# Mutating a minibinder against riboflavin kinase

The target is riboflavin kinase from Lodderomyces elongisporus.

Target sequence: MTRPETIIPEKPTSPYPIHTTAPIISGFGRGSSELGIPTANIPINAQLNSLPTGIYYGWCKIHPVSDQNDETRTRPDGQLILFNHGNKLQANELVVHPMVMSIGWNPFYQNKEKAAEIHIMSKFERDFYGAELEFIVLGYVRPELDYTTKEALIEDILTDIRISRDILENKEEYTKYKKELE

Starting binder sequence: MRELTPAEQRIAEIAYERMWDELPALLAELAAPEPSQIAAGYARVLRRYLFQKHFRELLEEYERREGRR

Computed backbone of the complex, before any changes:
Amino acid sequence: MTRPETIIPEKPTSPYPIHTTAPIISGFGRGSSELGIPTANIPINAQLNSLPTGIYYGWCKIHPVSDQNDETRTRPDGQLILFNHGNKLQANELVVHPMVMSIGWNPFYQNKEKAAEIHIMSKFERDFYGAELEFIVLGYVRPELDYTTKEALIEDILTDIRISRDILENKEEYTKYKKELE
Amino acid sequence: MRELTPAEQRIAEIAYERMWDELPALLAELAAPEPSQIAAGYARVLRRYLFQKHFRELLEEYERREGRR
């Protein structure tokens, strides 16, 4: 299956921009916890559920929920996850970041709802489960694809990120949306 | 997804567990050239790839064994 060319309009077009918030929750399974990497899994709402599966780009900002104490929650696989509500994040982590979002179905299970995962294009030293994520979806990168090799998969992931960062940082009609999160 | 035969369902269940078993290694490989946050945001995409790979391979092996009978 071949990656189609990403089409970038001069400015965001319907249904974009999509501006919303969601809590950062733990993901479905056990993958990210083994690397110690914070995951920005979000519950899908009706608006996001209406989008085709694939990869999207936009801007995001993490909001700590400062009136919530640390708590432990159980992930569906039984793993205990600390919810600190973003209260350990530093000022440089709380700025507006470029992001990509994956919308799709979990493999094997025929879920009634799509799953959404967000890659925030910044480095984080700590988890932020239970924080609120404010984000603006501005466009579509590509559909969900099937791969025969991991090398092709990895290449497409890195391409998604490169294209999305370039659009967001270098095209004024997209860059200007950072101000909506400031 | 089409309805699976009982044999295909058992194969899918094995593929699902192999997907989870292999995911940490694939996440680590993706993270090596970039900050590790890339791998976390793409976990579902990686799981889709791994499940389909293992399902295809196991199904092909099963069909070869049935064809030899």

All structures here are computed, and each change in binding reflects how a prediction model rates that variant's interface, with nothing measured.

1. Tyr42Phe removes a hydroxyl from the binder's second helix. The tyrosine lies against target Ile55, Val100, Ile157, Asp160 and Ile161, and hydrogen-bonds to Asp160. The mutation is expected to reduce affinity sharply, so the starting design remains the parent. The candidate cannot be placed reliably on the target, which leaves no new contacts to interpret, but the hydroxyl may help fix the ring's position in this mostly nonpolar patch.

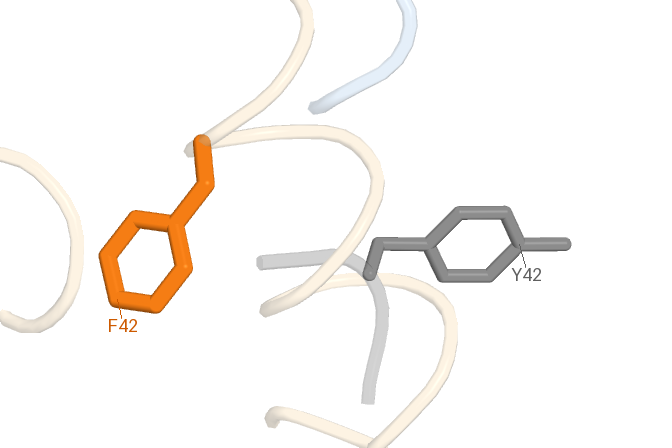
Tyr42Phe, with the parent overlaid on the new pose, the old side chain gray and the new one orange; target residues, blue in other close-ups, are too distant to draw. In every panel, a dashed line is a polar contact in that particular model; the discussion ignores those that don't recur across predictions.

2. Leu23Gln+Tyr42Phe pairs the same substitution with one in the first helix, where binder Leu23 only grazes target Gly31. This candidate is predicted to bind more weakly than the parent and is dropped. Gln23 finds no lasting partner, while Phe42 rests against target Val100, His119, Ile157 and Ile161. The ring still fits, so the missing bond to target Asp160 is a plausible cost.

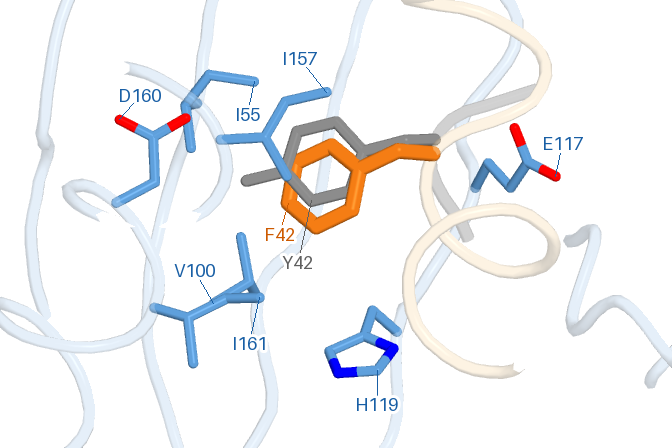
Tyr42Phe among target Ile55, Val100, His119, Ile157, Asp160 and Ile161.

3. Tyr16Met+Arg44Asn+Tyr49Phe alters both helices. Binder Tyr16 touches target Phe108 and Tyr109; binder Arg44 hydrogen-bonds to target Ser102, Trp105 and Glu117 and pairs with Glu144; binder Tyr49 lies along target Tyr147, Thr149, Lys150 and Leu153, bonding to the Lys150 backbone. The candidate is expected to be a much weaker binder and is discarded. No trustworthy pose emerges. Losing arginine's reach and charge could be expensive, but the three mutations cannot be judged separately.

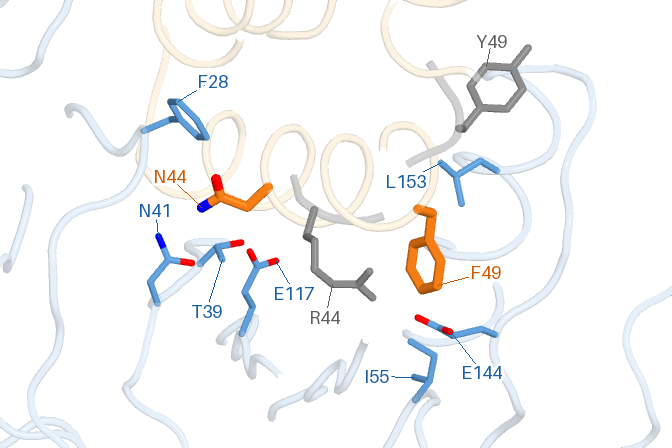
Arg44Asn and Tyr49Phe, with target residues including Glu117, Glu144 and Leu153.

4. Glu29Trp+Gly41Gln enlarges two binder residues. Glu29 forms a salt bridge with target Lys150, close to the like-charged Glu151, and Gly41 just brushes target Ser102 and the strand from Glu117 to His119. A large loss of affinity is predicted, and the parent stays. Trp29 covers target Lys150, Glu151 and Ile154, while Gln41 hydrogen-bonds to target His119 and the Pro38 backbone. The lost salt bridge, or crowding where the glycine sat, may outweigh these additions.

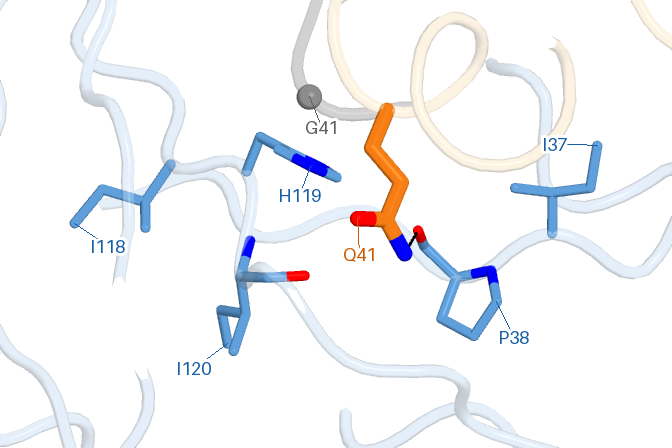
Gly41Gln beside target Ile37, Pro38, Ile118, His119 and Ile120.

5. Gln37Pro falls in the loop between the binder's helices, where the glutamine touches target Lys123 and makes hydrogen bonds with His119 and the Phe124 backbone. The mutation is expected to enhance affinity slightly, and the candidate becomes the parent. Proline only skims target Ile37, His119 and Ser122, so contacts do not explain the gain. Its ring may restrict the loop to a useful shape.

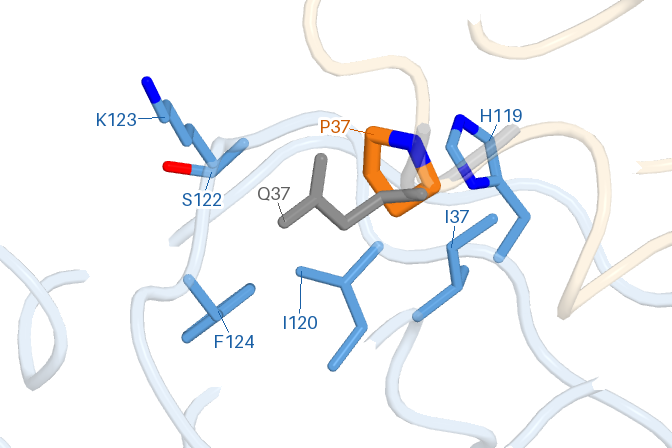
Gln37Pro near target Ile37, His119, Ser122, Lys123 and Phe124.

6. Ile38Asn+Ala43Ser makes two binder positions more polar. Ile38, in the loop, leans on target His119, Ile157 and Ile161, and Ala43, in the second helix, has a backbone hydrogen bond to target Glu117. The candidate is predicted to bind more tightly, and both mutations are carried forward. Ser43 keeps that bond, while binder Asn38 and Ala39 both make backbone hydrogen bonds to target His119. The loop may now sit better along the target strand, though this comparison cannot divide the credit.

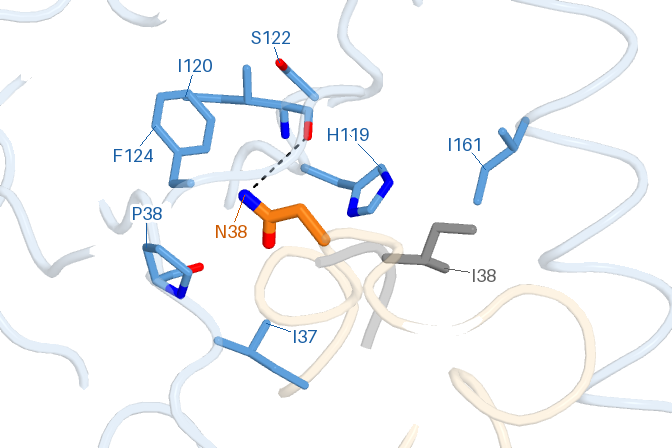
Ile38Asn with target Pro38, His119, Ile120, Ser122 and Ile161.

7. Asn38Leu replaces the binder amide that lies against target His119 with a nonpolar side chain of similar size. Predicted affinity is essentially unchanged, and Asn38 stays. The leucine leaves His119 for target Pro38, Ala40, Asp127, Phe128 and Tyr129. Packing on this alternative patch may roughly repay the lost backbone hydrogen bond.

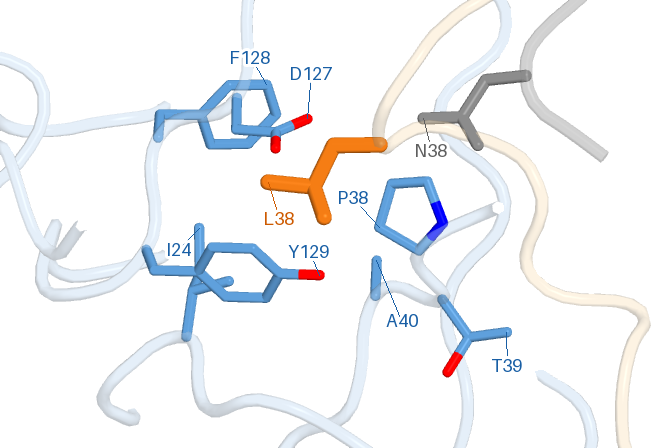
Asn38Leu, with the parent overlaid on the new pose, near target Pro38, Ala40, Asp127, Phe128 and Tyr129.

8. Ala40Gly+Tyr42Phe trims the second helix, where Ala40 touches target Ile37 and Thr39 and Tyr42 still bonds to target Asp160. The candidate is expected to bind about as well as the parent, which is retained. Gly40 makes a backbone hydrogen bond to target Thr39, and Phe42 keeps the ring's contacts apart from Asp160. The hydroxyl's value therefore seems to depend on context: the glycine may compensate, or the mutations already adopted may make it less necessary.

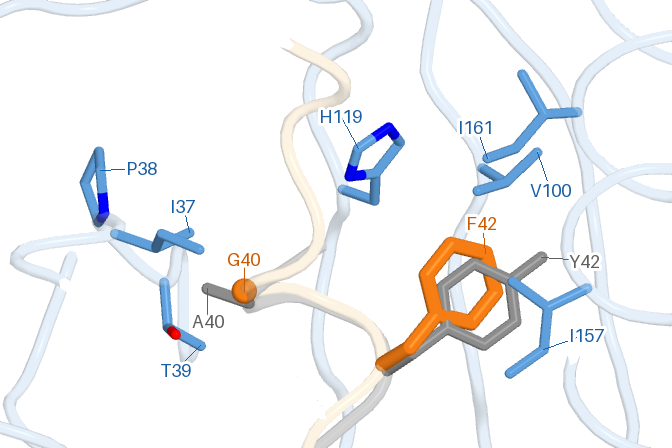
Ala40Gly and Tyr42Phe with target Ile37, Thr39, Val100, His119, Ile157 and Ile161.

9. Met1Gln+Ala12Gly+Val45Gln changes two binder residues that touch target Phe108, along with a second-helix valine lying loosely near target Ile55, Ser102, Glu144, Leu153 and Ile157. Together they are expected to reduce affinity, and none is kept. Gln1 has no stable contact, Gly12 hardly reaches Phe108, and Gln45 hydrogen-bonds to target Arg142. Thinner cover on Phe108, a helix loosened by glycine, or an amide in partly nonpolar surroundings could each contribute.

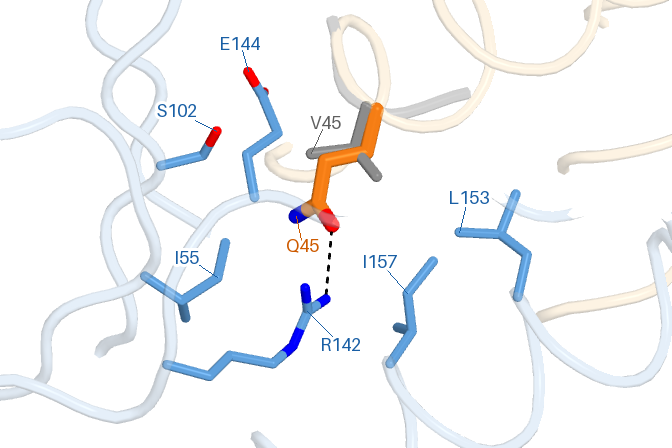
Val45Gln among target Ile55, Ser102, Arg142, Glu144, Leu153 and Ile157.

10. Asn38Ile returns the binder's loop residue beside target His119 to its starting identity, leaving Ser43 in place. Weaker binding is predicted, so the parent keeps its asparagine. Isoleucine holds on to His119 and adds target Ile161, but binder Ala39 loses its backbone bond to His119. This single mutation shows that asparagine is preferred to isoleucine in this background, perhaps because a side chain branched next to the backbone shifts the loop.

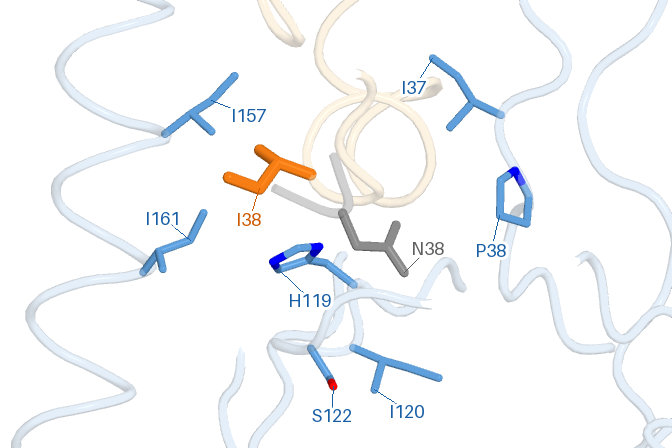
Asn38Ile beside target His119, Ile120, Ser122, Ile157 and Ile161.

11. Asn38Tyr+Ser43Lys puts larger side chains at two binder positions that make backbone bonds to target His119 and Glu117, respectively. Little change in affinity is expected, and neither is adopted. Both bonds survive. Tyr38 spreads over target Pro38, Thr39, Ala40, Phe124 and Phe128, and Lys43 pairs with target Glu34 and hydrogen-bonds to Ile37 and Thr39. Meanwhile the first helix gives up packing on target Leu35, which may offset the gains.

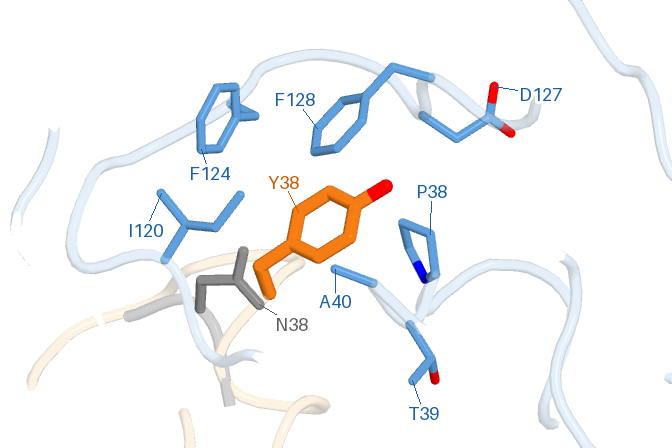
Asn38Tyr with target Pro38, Thr39, Ala40, Phe124 and Phe128.

12. Pro35Gly+Ser43Ala+Val45Leu changes a binder loop proline with no persistent target contact, the serine bonded to target Glu117, and the loosely fitting valine. The result is expected to be a weaker binder and is set aside. Gly35 remains free, Ala43 keeps the backbone bond, and Leu45 reaches target Ile55 and Glu144. However, binder Ala39 and Tyr42 lose their bonds to target His119 and Asp160. A floppier loop or a bulkier residue 45 might unseat this stretch.

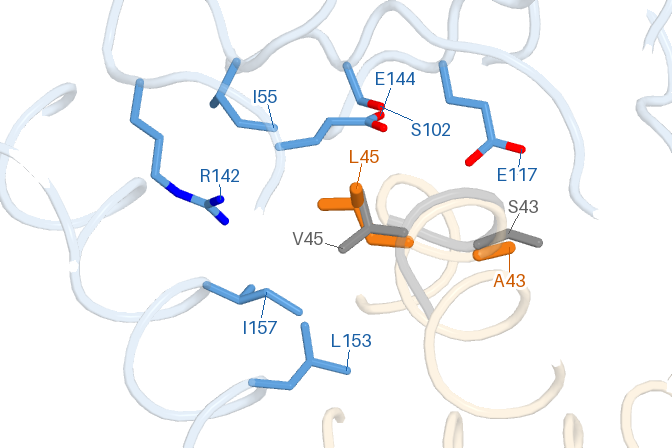
Val45Leu and Ser43Ala near target Ile55, Ser102, Glu117 and Glu144.

13. Leu27Met+Glu34Met+Ala40Gly spans both helices and the loop. Binder Leu27 touches target Ser32 and Leu35, binder Glu34 has no regular partner, and binder Ala40 meets target Ile37 and Thr39. The combination is expected to enhance affinity and becomes the parent. Met27 lies on target Leu35 and Ile37, Met34 reaches target His119 and Ile161, and Gly40 makes only glancing contact. Binder Pro33 also gains target Leu158, and binder Asn38 bonds to the backbone of target Ser122. Extra nonpolar packing by the loop is a likely contributor, although no mutation is isolated.

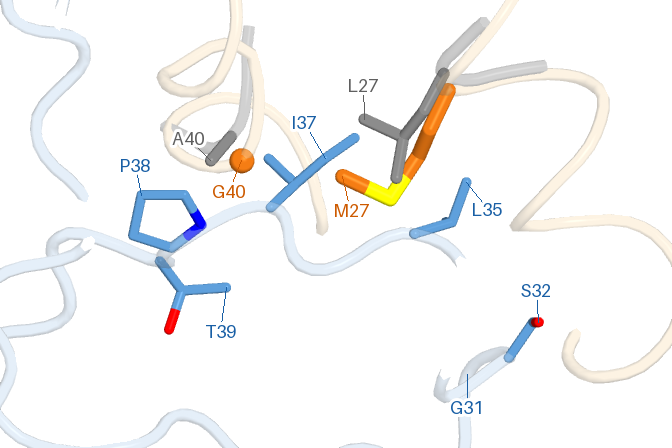
Ala40Gly and Leu27Met with target Ser32, Leu35, Ile37, Pro38 and Thr39.

14. Tyr16Glu puts a charge in the first helix, where the tyrosine ring meets target Phe108 and Tyr109. Binding is predicted to stay much the same, and the tyrosine is retained. Glu16 still touches Phe108 and hydrogen-bonds to target Gln110. Binder Gln9, Ala12 and Glu13 leave Phe108 as binder Met19 moves onto it, suggesting that this end of the interface can rearrange at little cost.

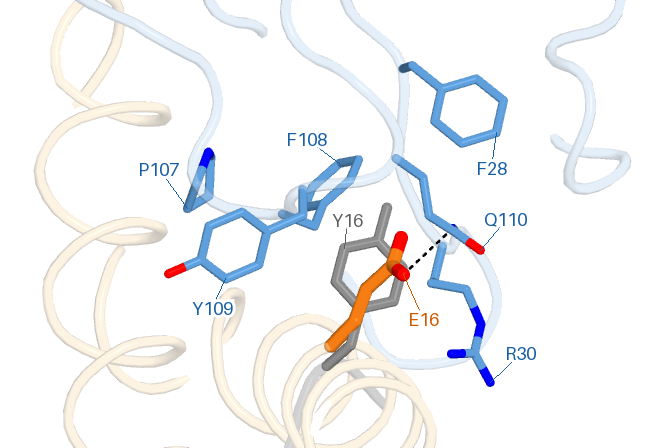
Tyr16Glu near target Pro107, Phe108, Tyr109 and Gln110.

15. Met34Glu+Gly40Ala reverts two binder positions while keeping Met27. The methionine at 34 covers target His119 and Ile161, and the glycine sits lightly by target Ile37, Pro38 and Thr39. This candidate is predicted to bind more weakly and is not kept. Ala40 gains packing and a backbone bond to target Thr39, but binder Glu34 finds no partner and binder Pro33 leaves target Leu158. At least one of Met34 and Gly40 appears useful, plausibly through the loop's packing.

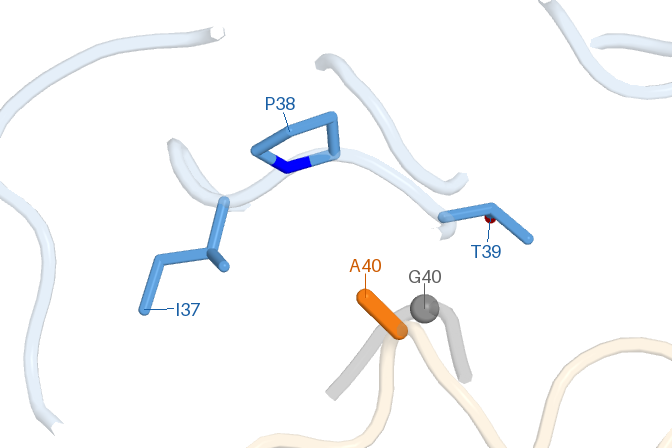
Gly40Ala beside target Ile37, Pro38 and Thr39.

16. Met34Glu+Pro37Asn+Asn38Ile remodels the binder's loop. Met34 rests on target His119 and Ile161, Pro37 grazes target Ile37, and Asn38 touches target His119 and bonds to the Ile120 and Ser122 backbones. No appreciable change in affinity is expected, so the parent stands. Binder Glu34 is again unengaged, but Asn37 bonds to target His119 and Ser122, and Ile38 bonds to target His119 and covers Ile161. Binder Ser36 adds bonds to the backbones of target Ser122 and Lys123. This network may make up for losing Met34 and Asn38.

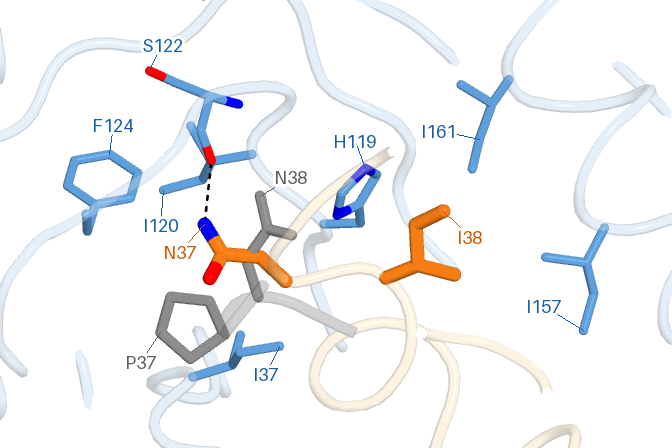
Asn38Ile and Pro37Asn, with the parent overlaid on the new pose, near target Ile37, His119, Ser122 and Ile161.

The best design overall is candidate 13, which carries Leu27Met+Glu34Met+Gln37Pro+Ile38Asn+Ala40Gly+Ala43Ser. Its interface is modelled with confidence, and it is predicted to bind far more tightly than the starting design.

Final sequence: MRELTPAEQRIAEIAYERMWDELPALMAELAAPMPSPNAGGYSRVLRRYLFQKHFRELLEEYERREGRR

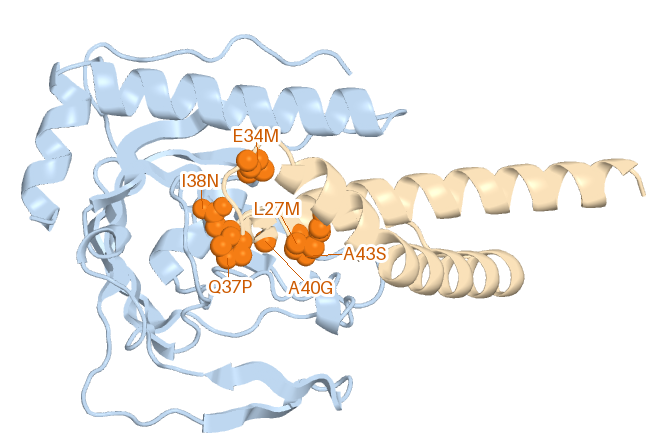
The final complex, with the target pale blue, the binder pale orange and the side chains that differ from the start as orange spheres.

On this target, the predictions favor a second helix that combines aromatic packing with positive charge. Binder Tyr42 sits on target Val100, His119, Ile157 and Ile161 and bonds to Asp160; phenylalanine is tolerated there only in one later combination. Binder Arg44, Arg47 and Arg48 meet the acidic target residues Glu117, Glu144 and Asp146, while binder Tyr49 lies along target Tyr147 to Leu153. Support for these residues comes mainly from modelled contacts, since none is mutated alone.

The first helix offers mostly nonpolar surface: Trp20 against target Phe28 to Arg30, Met27 against target Leu35 and Ile37, and Leu30 against target Ile154 and Ile157. Binder Glu17 and Glu29 add salt bridges to target Arg30 and Lys150, and position 16 accepts tyrosine or glutamate.

The predicted gains center on the binder's connecting loop and favor Pro37, Asn38, and Met34 together with Gly40. Position 38 also tolerates leucine, or tyrosine alongside Lys43, whereas isoleucine breaks even only with other loop changes. The predictions argue against combinations that enlarge binder Gly41 or Val45, shorten Arg44, or put glycine at 12 or 35, though individual blame is uncertain. Added contacts alone do not ensure a predicted gain, so each mutation is best judged by what it does to the rest of the interface too.